Engineer: The target is an mRNA interferase from Hoyosella: MDFSTPGGAKDLTRSAIIVSNDRANRAAERLERGLVTVVPISGDVRRFDSFHVLIPAGDAGFPRDFKAHCDQVRSISVTRVGERTGTVPKRVLSEIERALRVHLDL

The starting minibinder is: MEEEKKYAVAIARIVLEEYGEDRGDPKNYVIDAEVLPWKHPITGEEQFWIDINIYPRSDLDEPVEFPLGPIKKEDLDELVEKAKKRGPQ

In silico complex, binder last:
Amino acid sequence: MDFSTPGGAKDLTRSAIIVSNDRANRAAERLERGLVTVVPISGDVRRFDSFHVLIPAGDAGFPRDFKAHCDQVRSISVTRVGERTGTVPKRVLSEIERALRVHLDL
Amino acid sequence: MEEEKKYAVAIARIVLEEYGEDRGDPKNYVIDAEVLPWKHPITGEEQFWIDINIYPRSDLDEPVEFPLGPIKKEDLDELVEKAKKRGPQ
Repeated sequence: MDFSTPGGAKDLTRSAIIVSNDRANRAAERLERGLVTVVPISGDVRRFDSFHVLIPAGDAGFPRDFKAHCDQVRSISVTRVGERTGTVPKRVLSEIERALRVHLDL
Repeated sequence: MEEEKKYAVAIARIVLEEYGEDRGDPKNYVIDAEVLPWKHPITGEEQFWIDINIYPRSDLDEPVEFPLGPIKKEDLDELVEKAKKRGPQ
């Protein structure tokens, strides 16, 4: 499962972590149509609920610590995805999975 | 960096107006923004992030977040010039 990153230069898009599976992501990218599923991130790390995950700057190559908002998980058109700039480590991915399960009651 | 920092919120407003989703009446939220230098960990290129934090007035502790980054110096300079034409904030 790949996690990515701010959108393309032309459309200045939001930074997010791609959480949909690799097969679905590659199919959408190859066809240049369809959806990917993302979790938005933010720089305000003062408060955490059960559906939030801290992403330390050193783990993902970000300029600061970010917070993943797993309660705001959403689908976006693959055409709105810019170049990927990094991948979150497995421990962060596991925390995102936990937070998604909490939010979605799975 | 001083000029980019001065116009950070104005830049965020431009980004949100051009690329953001509908957030309702602008008077119902507060924007805080910061321009952050960033060095690409693979290519070594010096770039920037814009950390945008948007708070509904009903909850100033829980932002809806849309950091813009990474962006190249030339793209940031273009946003700064647009912000200057509008004025600070």

Where does it sit?

Analyst: Its third strand runs along target Arg14 and Ser15, its sheet meets the target's Phe62, Pro63, Arg64 and Phe66, and an acidic loop faces Arg46 and Arg47. Structures and binding outcomes here all come from evaluating computer models, not from measurement. Changed residues are the binder's; contact partners are the target's.

Engineer: The first round puts tryptophan in place of Leu36, which rests against Pro63 and Arg64. Does it bind more tightly?

Analyst: No, far less tightly, by prediction. No reliable bound arrangement emerges, perhaps because the indole is too bulky. The start remains the template, our best design so far.

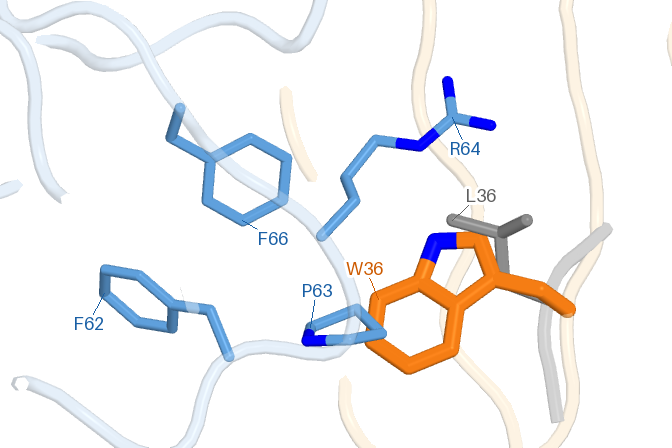
Tryptophan (orange) in place of Leu36 (gray), overlaid on the earlier pose, with target Phe62, Pro63, Arg64 and Phe66 (blue). Each close-up shows one of several predicted models, with close polar atoms joined by dashes; some don't hold up in repeat predictions, and the text doesn't count them.

Engineer: Could leucine in place of Tyr19, proline in place of Glu65 and leucine in place of Pro67 boost binding? Tyr19 contacts Asp11 and Leu12, Glu65 grazes Ile41 and Ser42, and Pro67 meets Ser15, Ile41 and Phe66.

Analyst: Yes, predicted binding improves, making this the template. The binder shifts. Pro65 nestles against Pro40, Ile41, Ser42, His69 and Gln72, its backbone hydrogen-bonding to Arg14. Leu67 keeps the same partners, while Leu19 only brushes Leu12. The added packing probably helps, but credit can't be divided.

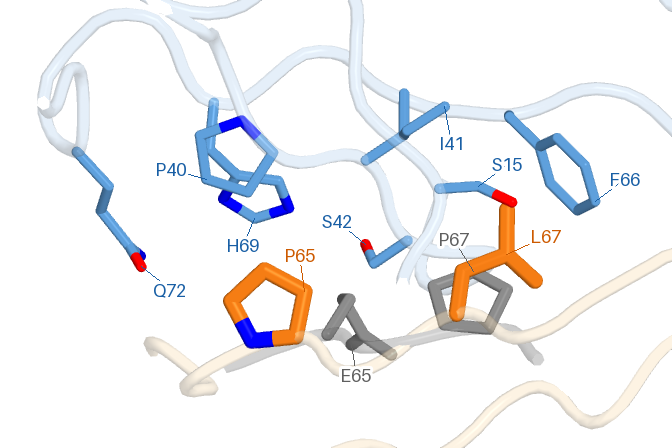
Leu67 and Pro65 with target Ser15, Ile41, Ser42, Phe66 and His69.

Engineer: Would I regret glutamine in place of Tyr55, aspartate in place of Glu62 and phenylalanine in place of Leu79? Tyr55 hydrogen-bonds to Asp44, Glu62 lies near Asp49 and Asp71, and Leu79 touches Leu12.

Analyst: Probably; modelled binding worsens. Phe79 still touches Leu12, but Gln55 and Asp62 have no stable partner. Losing the Asp44 bond may contribute.

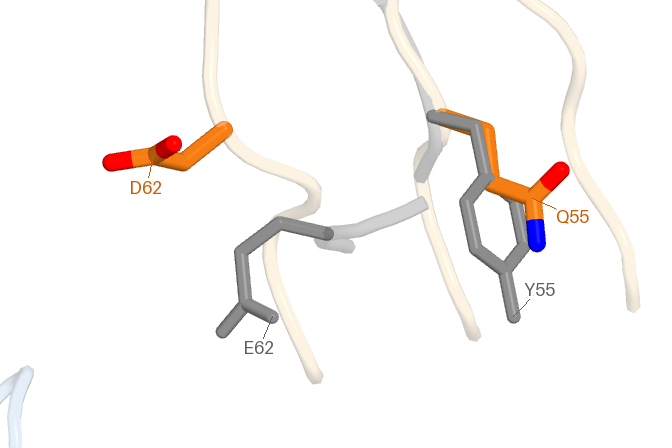
Asp62 and Gln55, with the old binder overlaid on the new pose.

Engineer: Does arginine in place of Pro65, which fills the site around Ile41 and His69, give better affinity?

Analyst: No, much poorer predicted affinity, with no dependable pose. A long, charged chain presumably fits badly where the compact ring sat.

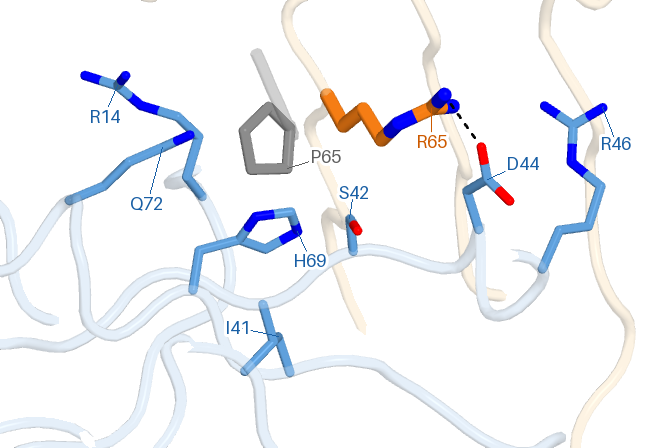
Arg65 with target Arg14, Ile41, Ser42 and His69.

Engineer: Take tyrosine in place of Leu36, Trp49 and Pro65. Leu36 touches Pro63, Arg64 and Phe66; Trp49 touches Phe62 and Pro63; Pro65 sits against Pro40 through Ser42. Tighter?

Analyst: No, less tight in the model. The binder moves: Tyr36 loses Pro63, Tyr49 merely skims Ser15, and Tyr65 loses Pro40 and Ile41. Any of those lost hydrophobic contacts could matter.

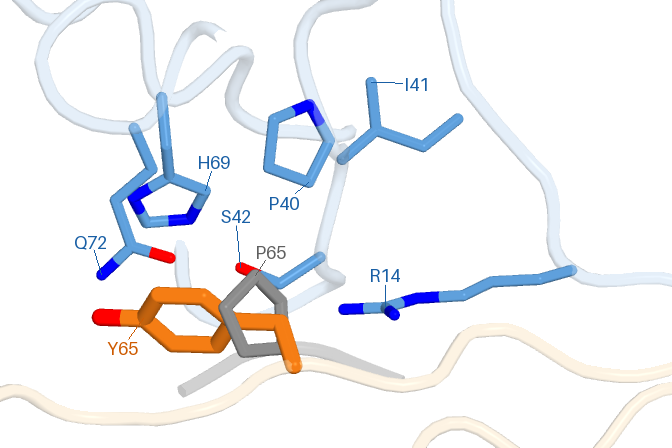
Tyr65 with target Pro40, Ile41, Ser42, His69 and Gln72.

Engineer: Could serine in place of Tyr55, tryptophan in place of binder Phe66 and isoleucine in place of Leu68 help? The originals contact Asp44, Arg14 and Thr13, respectively.

Analyst: No, expected binding drops sharply. Trp66 and Ile68 retain their partners, but Ser55 loses Asp44. That bond is again a suspect, though not isolated.

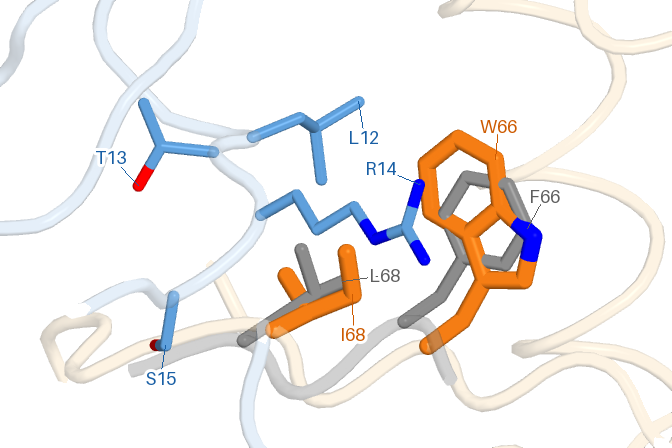
Ile68 and Trp66 with target Leu12, Thr13, Arg14 and Ser15.

Engineer: Would I regret glycine in place of Asp75, a helix residue without a lasting target contact?

Analyst: Not really; predicted binding is about unchanged, and the template stays. Gly75 just grazes Gly7 and Gly8, so the position seems peripheral.

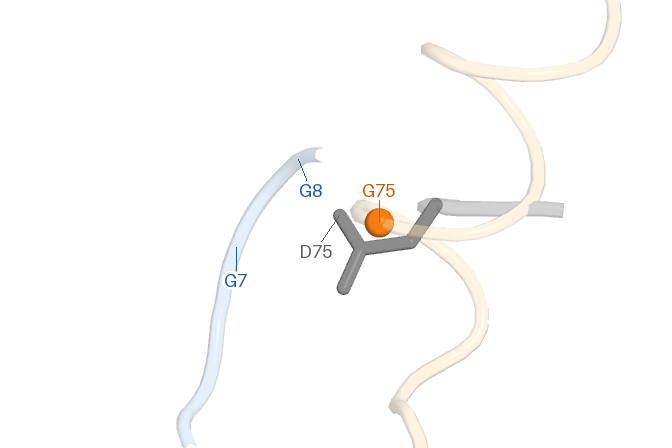
Gly75 with target Gly7 and Gly8.

Engineer: Does aspartate in place of Pro65, with its contacts from Pro40 to Ser42 and with His69, improve affinity?

Analyst: No, computed affinity is poorer. Asp65 hydrogen-bonds to Ser42 and the Asp44 backbone, but approaches Asp44's negative charge and gives up most of proline's packing. Binder Tyr55 also loses Asp44. The new bonds apparently don't compensate.

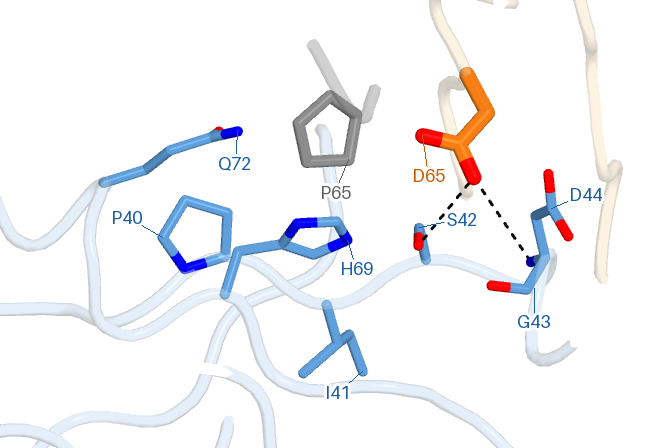
Asp65 with target Ile41, Ser42, Asp44 and His69.

Engineer: Next is tyrosine in place of Leu67, which meets Ser15, Ile41 and Phe66, with glycine in place of Lys82, which has no partner. Tighter?

Analyst: No, predicted to be less tight. Tyr67 adds Phe62, but binder Trp49 loses it, and Leu36 loses Pro63 and Phe66. The ring may displace its neighbours, or Gly82, also partnerless, may loosen its helix.

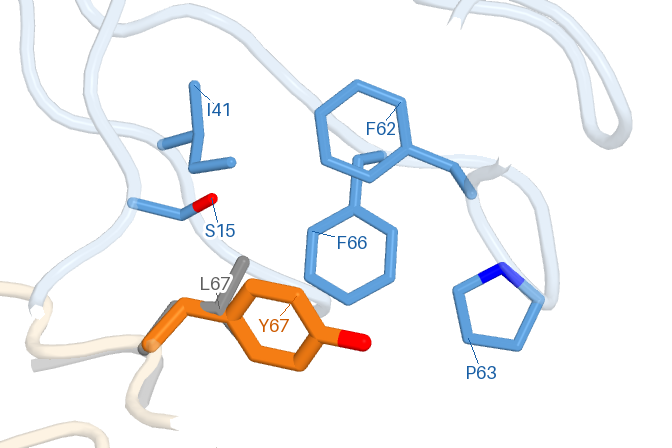
Tyr67 with target Ser15, Ile41, Phe62 and Phe66.

Engineer: Could isoleucine in place of Val64 and valine in place of Leu68 boost binding? Val64 brushes Arg14 and Gln72; Leu68 contacts Thr13.

Analyst: Yes, modelled binding improves, and both enter the template. Ile64 makes the same faint contacts, while Val68 touches Leu12 as well as Thr13, and binder Glu18 reaches Leu12. Valine's preference for strands may help seat this edge, though neither change is isolated.

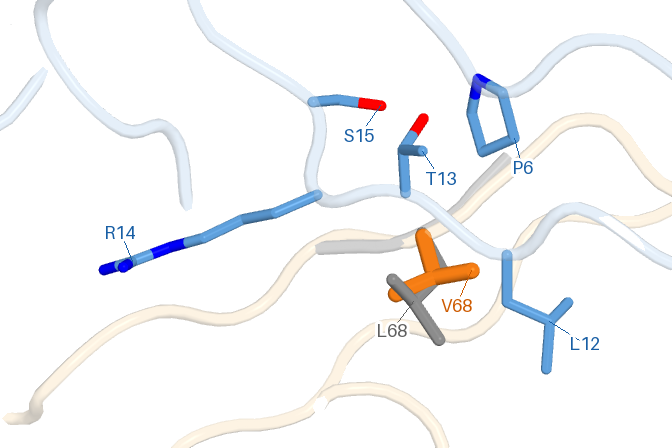
Val68 with target Leu12, Thr13, Arg14 and Ser15.

Engineer: Would I regret tyrosine in place of Glu62, near Asp49 and Asp71, plus leucine in place of Pro70, which has no steady partner?

Analyst: Probably; predicted binding gets much worse. Tyr62 replaces a like-charge approach with a hydrogen bond to Asp71, and Leu70 finds no partner. However, binder Leu36 loses Pro63 and Phe66, and Glu18 loses Leu12, possibly outweighing that gain.

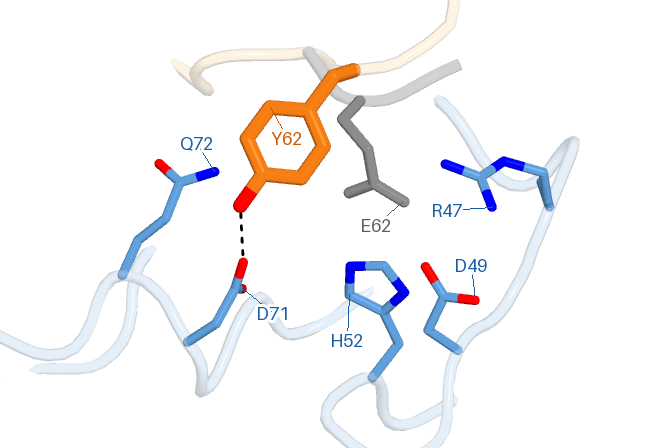
Tyr62 with target Asp49, His52 and Asp71.

Engineer: Consider methionine in place of Leu36, tyrosine in place of binder Phe66 and glutamine in place of Pro70. Leu36 contacts Pro63, Arg64 and target Phe66; binder Phe66 lies against Arg14; Pro70 is unpartnered. Better affinity?

Analyst: No, far poorer computed affinity. The pose moves, and Gln70 hydrogen-bonds to Thr13 and Ser15, but Met36 keeps only Arg64 and Tyr66 loses Arg14. Lost packing plausibly dominates.

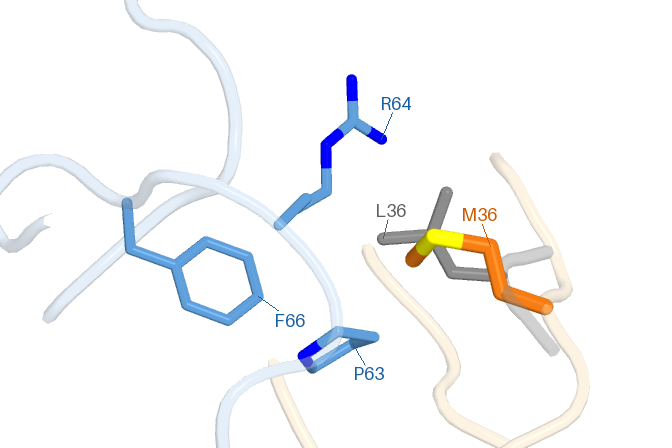
Met36 with target Pro63, Arg64 and Phe66.

Engineer: What about glutamine in place of Asp51, lysine in place of Pro65 and alanine in place of Ile71? Asp51 bonds to Gly43's backbone, Pro65 rests by Ile41, and Ile71 skims Leu12. Tighter?

Analyst: No, much less tight by prediction, with no trustworthy pose. Lys65 echoes the arginine result, although the other changes may contribute.

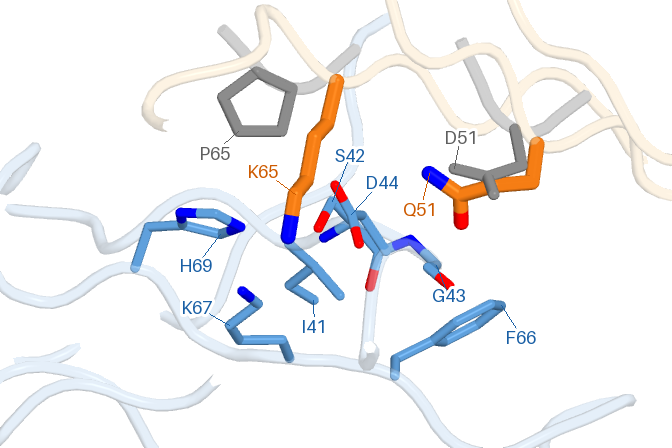
Lys65 and Gln51 overlaid on the earlier pose, with target Ile41, Ser42, Gly43 and His69.

Engineer: Could tyrosine in place of Leu67 help on its own? Leucine still meets Ser15, Ile41 and Phe66.

Analyst: No, expected binding falls. Tyr67 again gains Phe62 as binder Trp49 loses it, and Trp38 loses Gly61 and Pro63. This supports the idea that the larger ring disturbs neighbouring contacts.

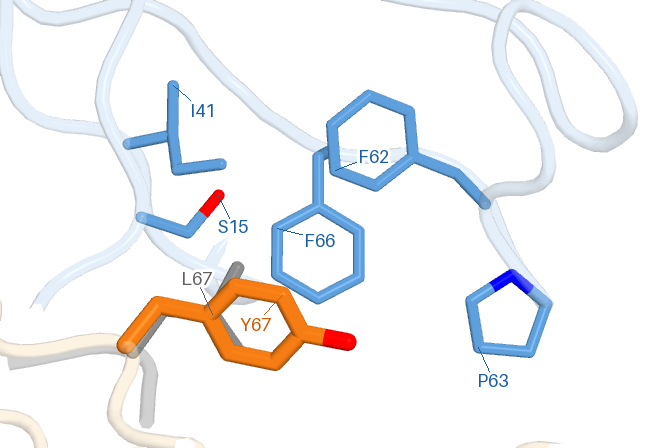
Tyr67 alongside target Ser15, Ile41, Phe62 and Phe66.

Engineer: Would I regret aspartate in place of Glu46 and tyrosine in place of Phe48? Neither original holds a target contact.

Analyst: Not really; modelled binding is level, so the template stands. Both changes are conservative and stay off the interface, which likely explains it.

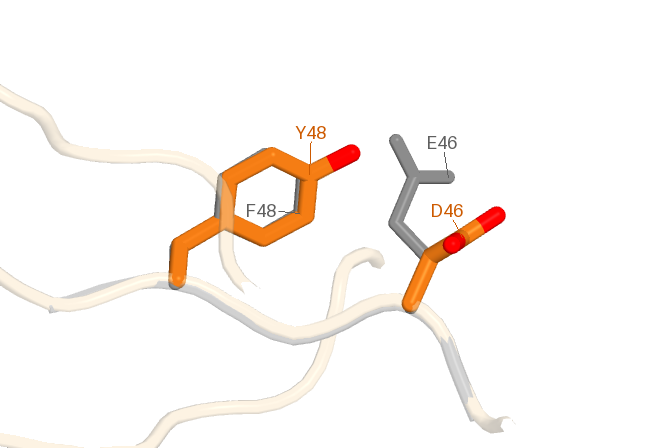
Asp46 and Tyr48, with no target residue close enough to draw.

Engineer: Does lysine in place of Asp32, a strand residue with no regular partner, improve affinity?

Analyst: Yes, predicted affinity is better, and this becomes the template. The contacts don't explain why: Lys32 approaches the like-charged Arg46, while binder Asp51 gains packing on Gly43 and Gly69 loses a bond to Ser15.

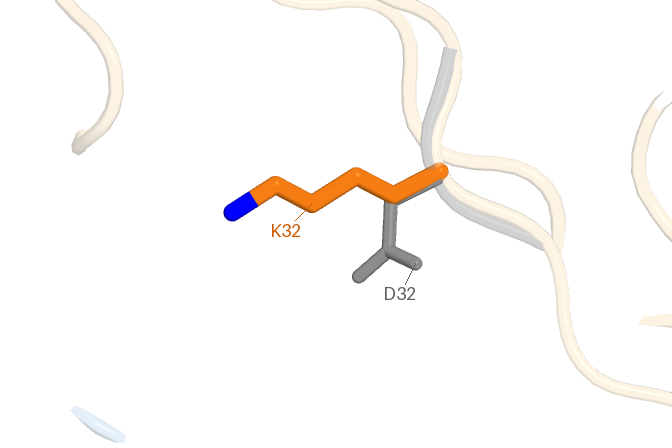
Lys32 in place of Asp32, with no target residue close enough to draw.

Engineer: Take asparagine in place of Asp51, alanine in place of Val68 and lysine in place of Ile71. The originals touch Gly43, Thr13 and, faintly, Leu12. Tighter?

Analyst: No, far less tight in the model. Asn51 keeps Gly43, but Ala68 and Lys71 make only glancing contacts. Binder Leu60 loses its bond to Arg46, and Asp61 loses its salt bridges to Arg46 and Arg47. Weaker anchoring in both regions could be responsible.

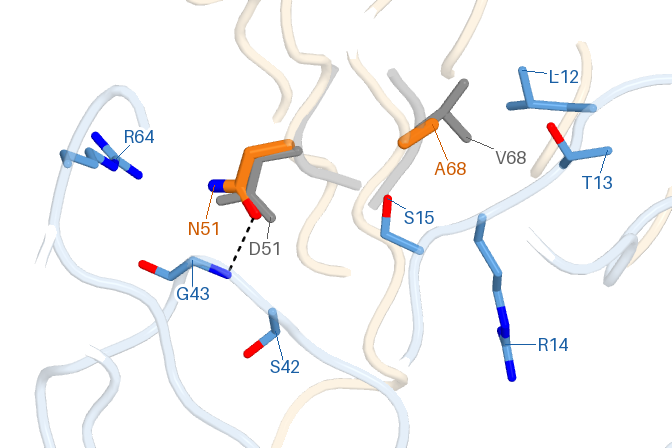
Asn51 and Ala68 with target Thr13, Ser15 and Gly43.

Engineer: Which design comes out best?

Analyst: The one carrying Leu19, Lys32, Ile64, Pro65, Leu67 and Val68, predicted to bind far better than the start: MEEEKKYAVAIARIVLEELGEDRGDPKNYVIKAEVLPWKHPITGEEQFWIDINIYPRSDLDEPIPFLVGPIKKEDLDELVEKAKKRGPQ

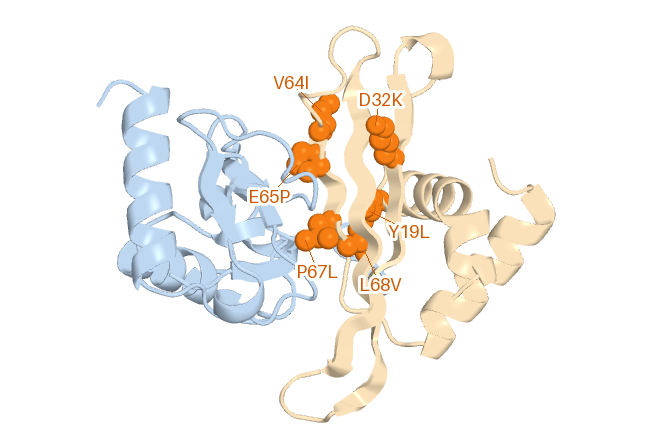
The final complex, target pale blue and binder pale orange, with changed side chains as orange spheres.

Engineer: So what does this target want?

Analyst: The predictions favor a closely fitted third strand on the binder: compact proline at 65 against Pro40 through Ser42, phenylalanine at 66 on Arg14, leucine at 67 pairing backbones with Ser15, and valine at 68 on Thr13. Binder Leu36, Trp38 and Trp49 cover the hydrophobic patch around target Pro63.

Around these, the favored design keeps polar anchors: binder Glu34 to Arg64, Asp51 to Gly43, Tyr55 to Asp44, and Asp61 to Arg46 and Arg47, though none is tested alone. Lysine is preferred to aspartate at 32, for unclear reasons. The models argue against charge at 65, tryptophan at 36, tyrosine at 67, and trading established packing for new hydrogen bonds.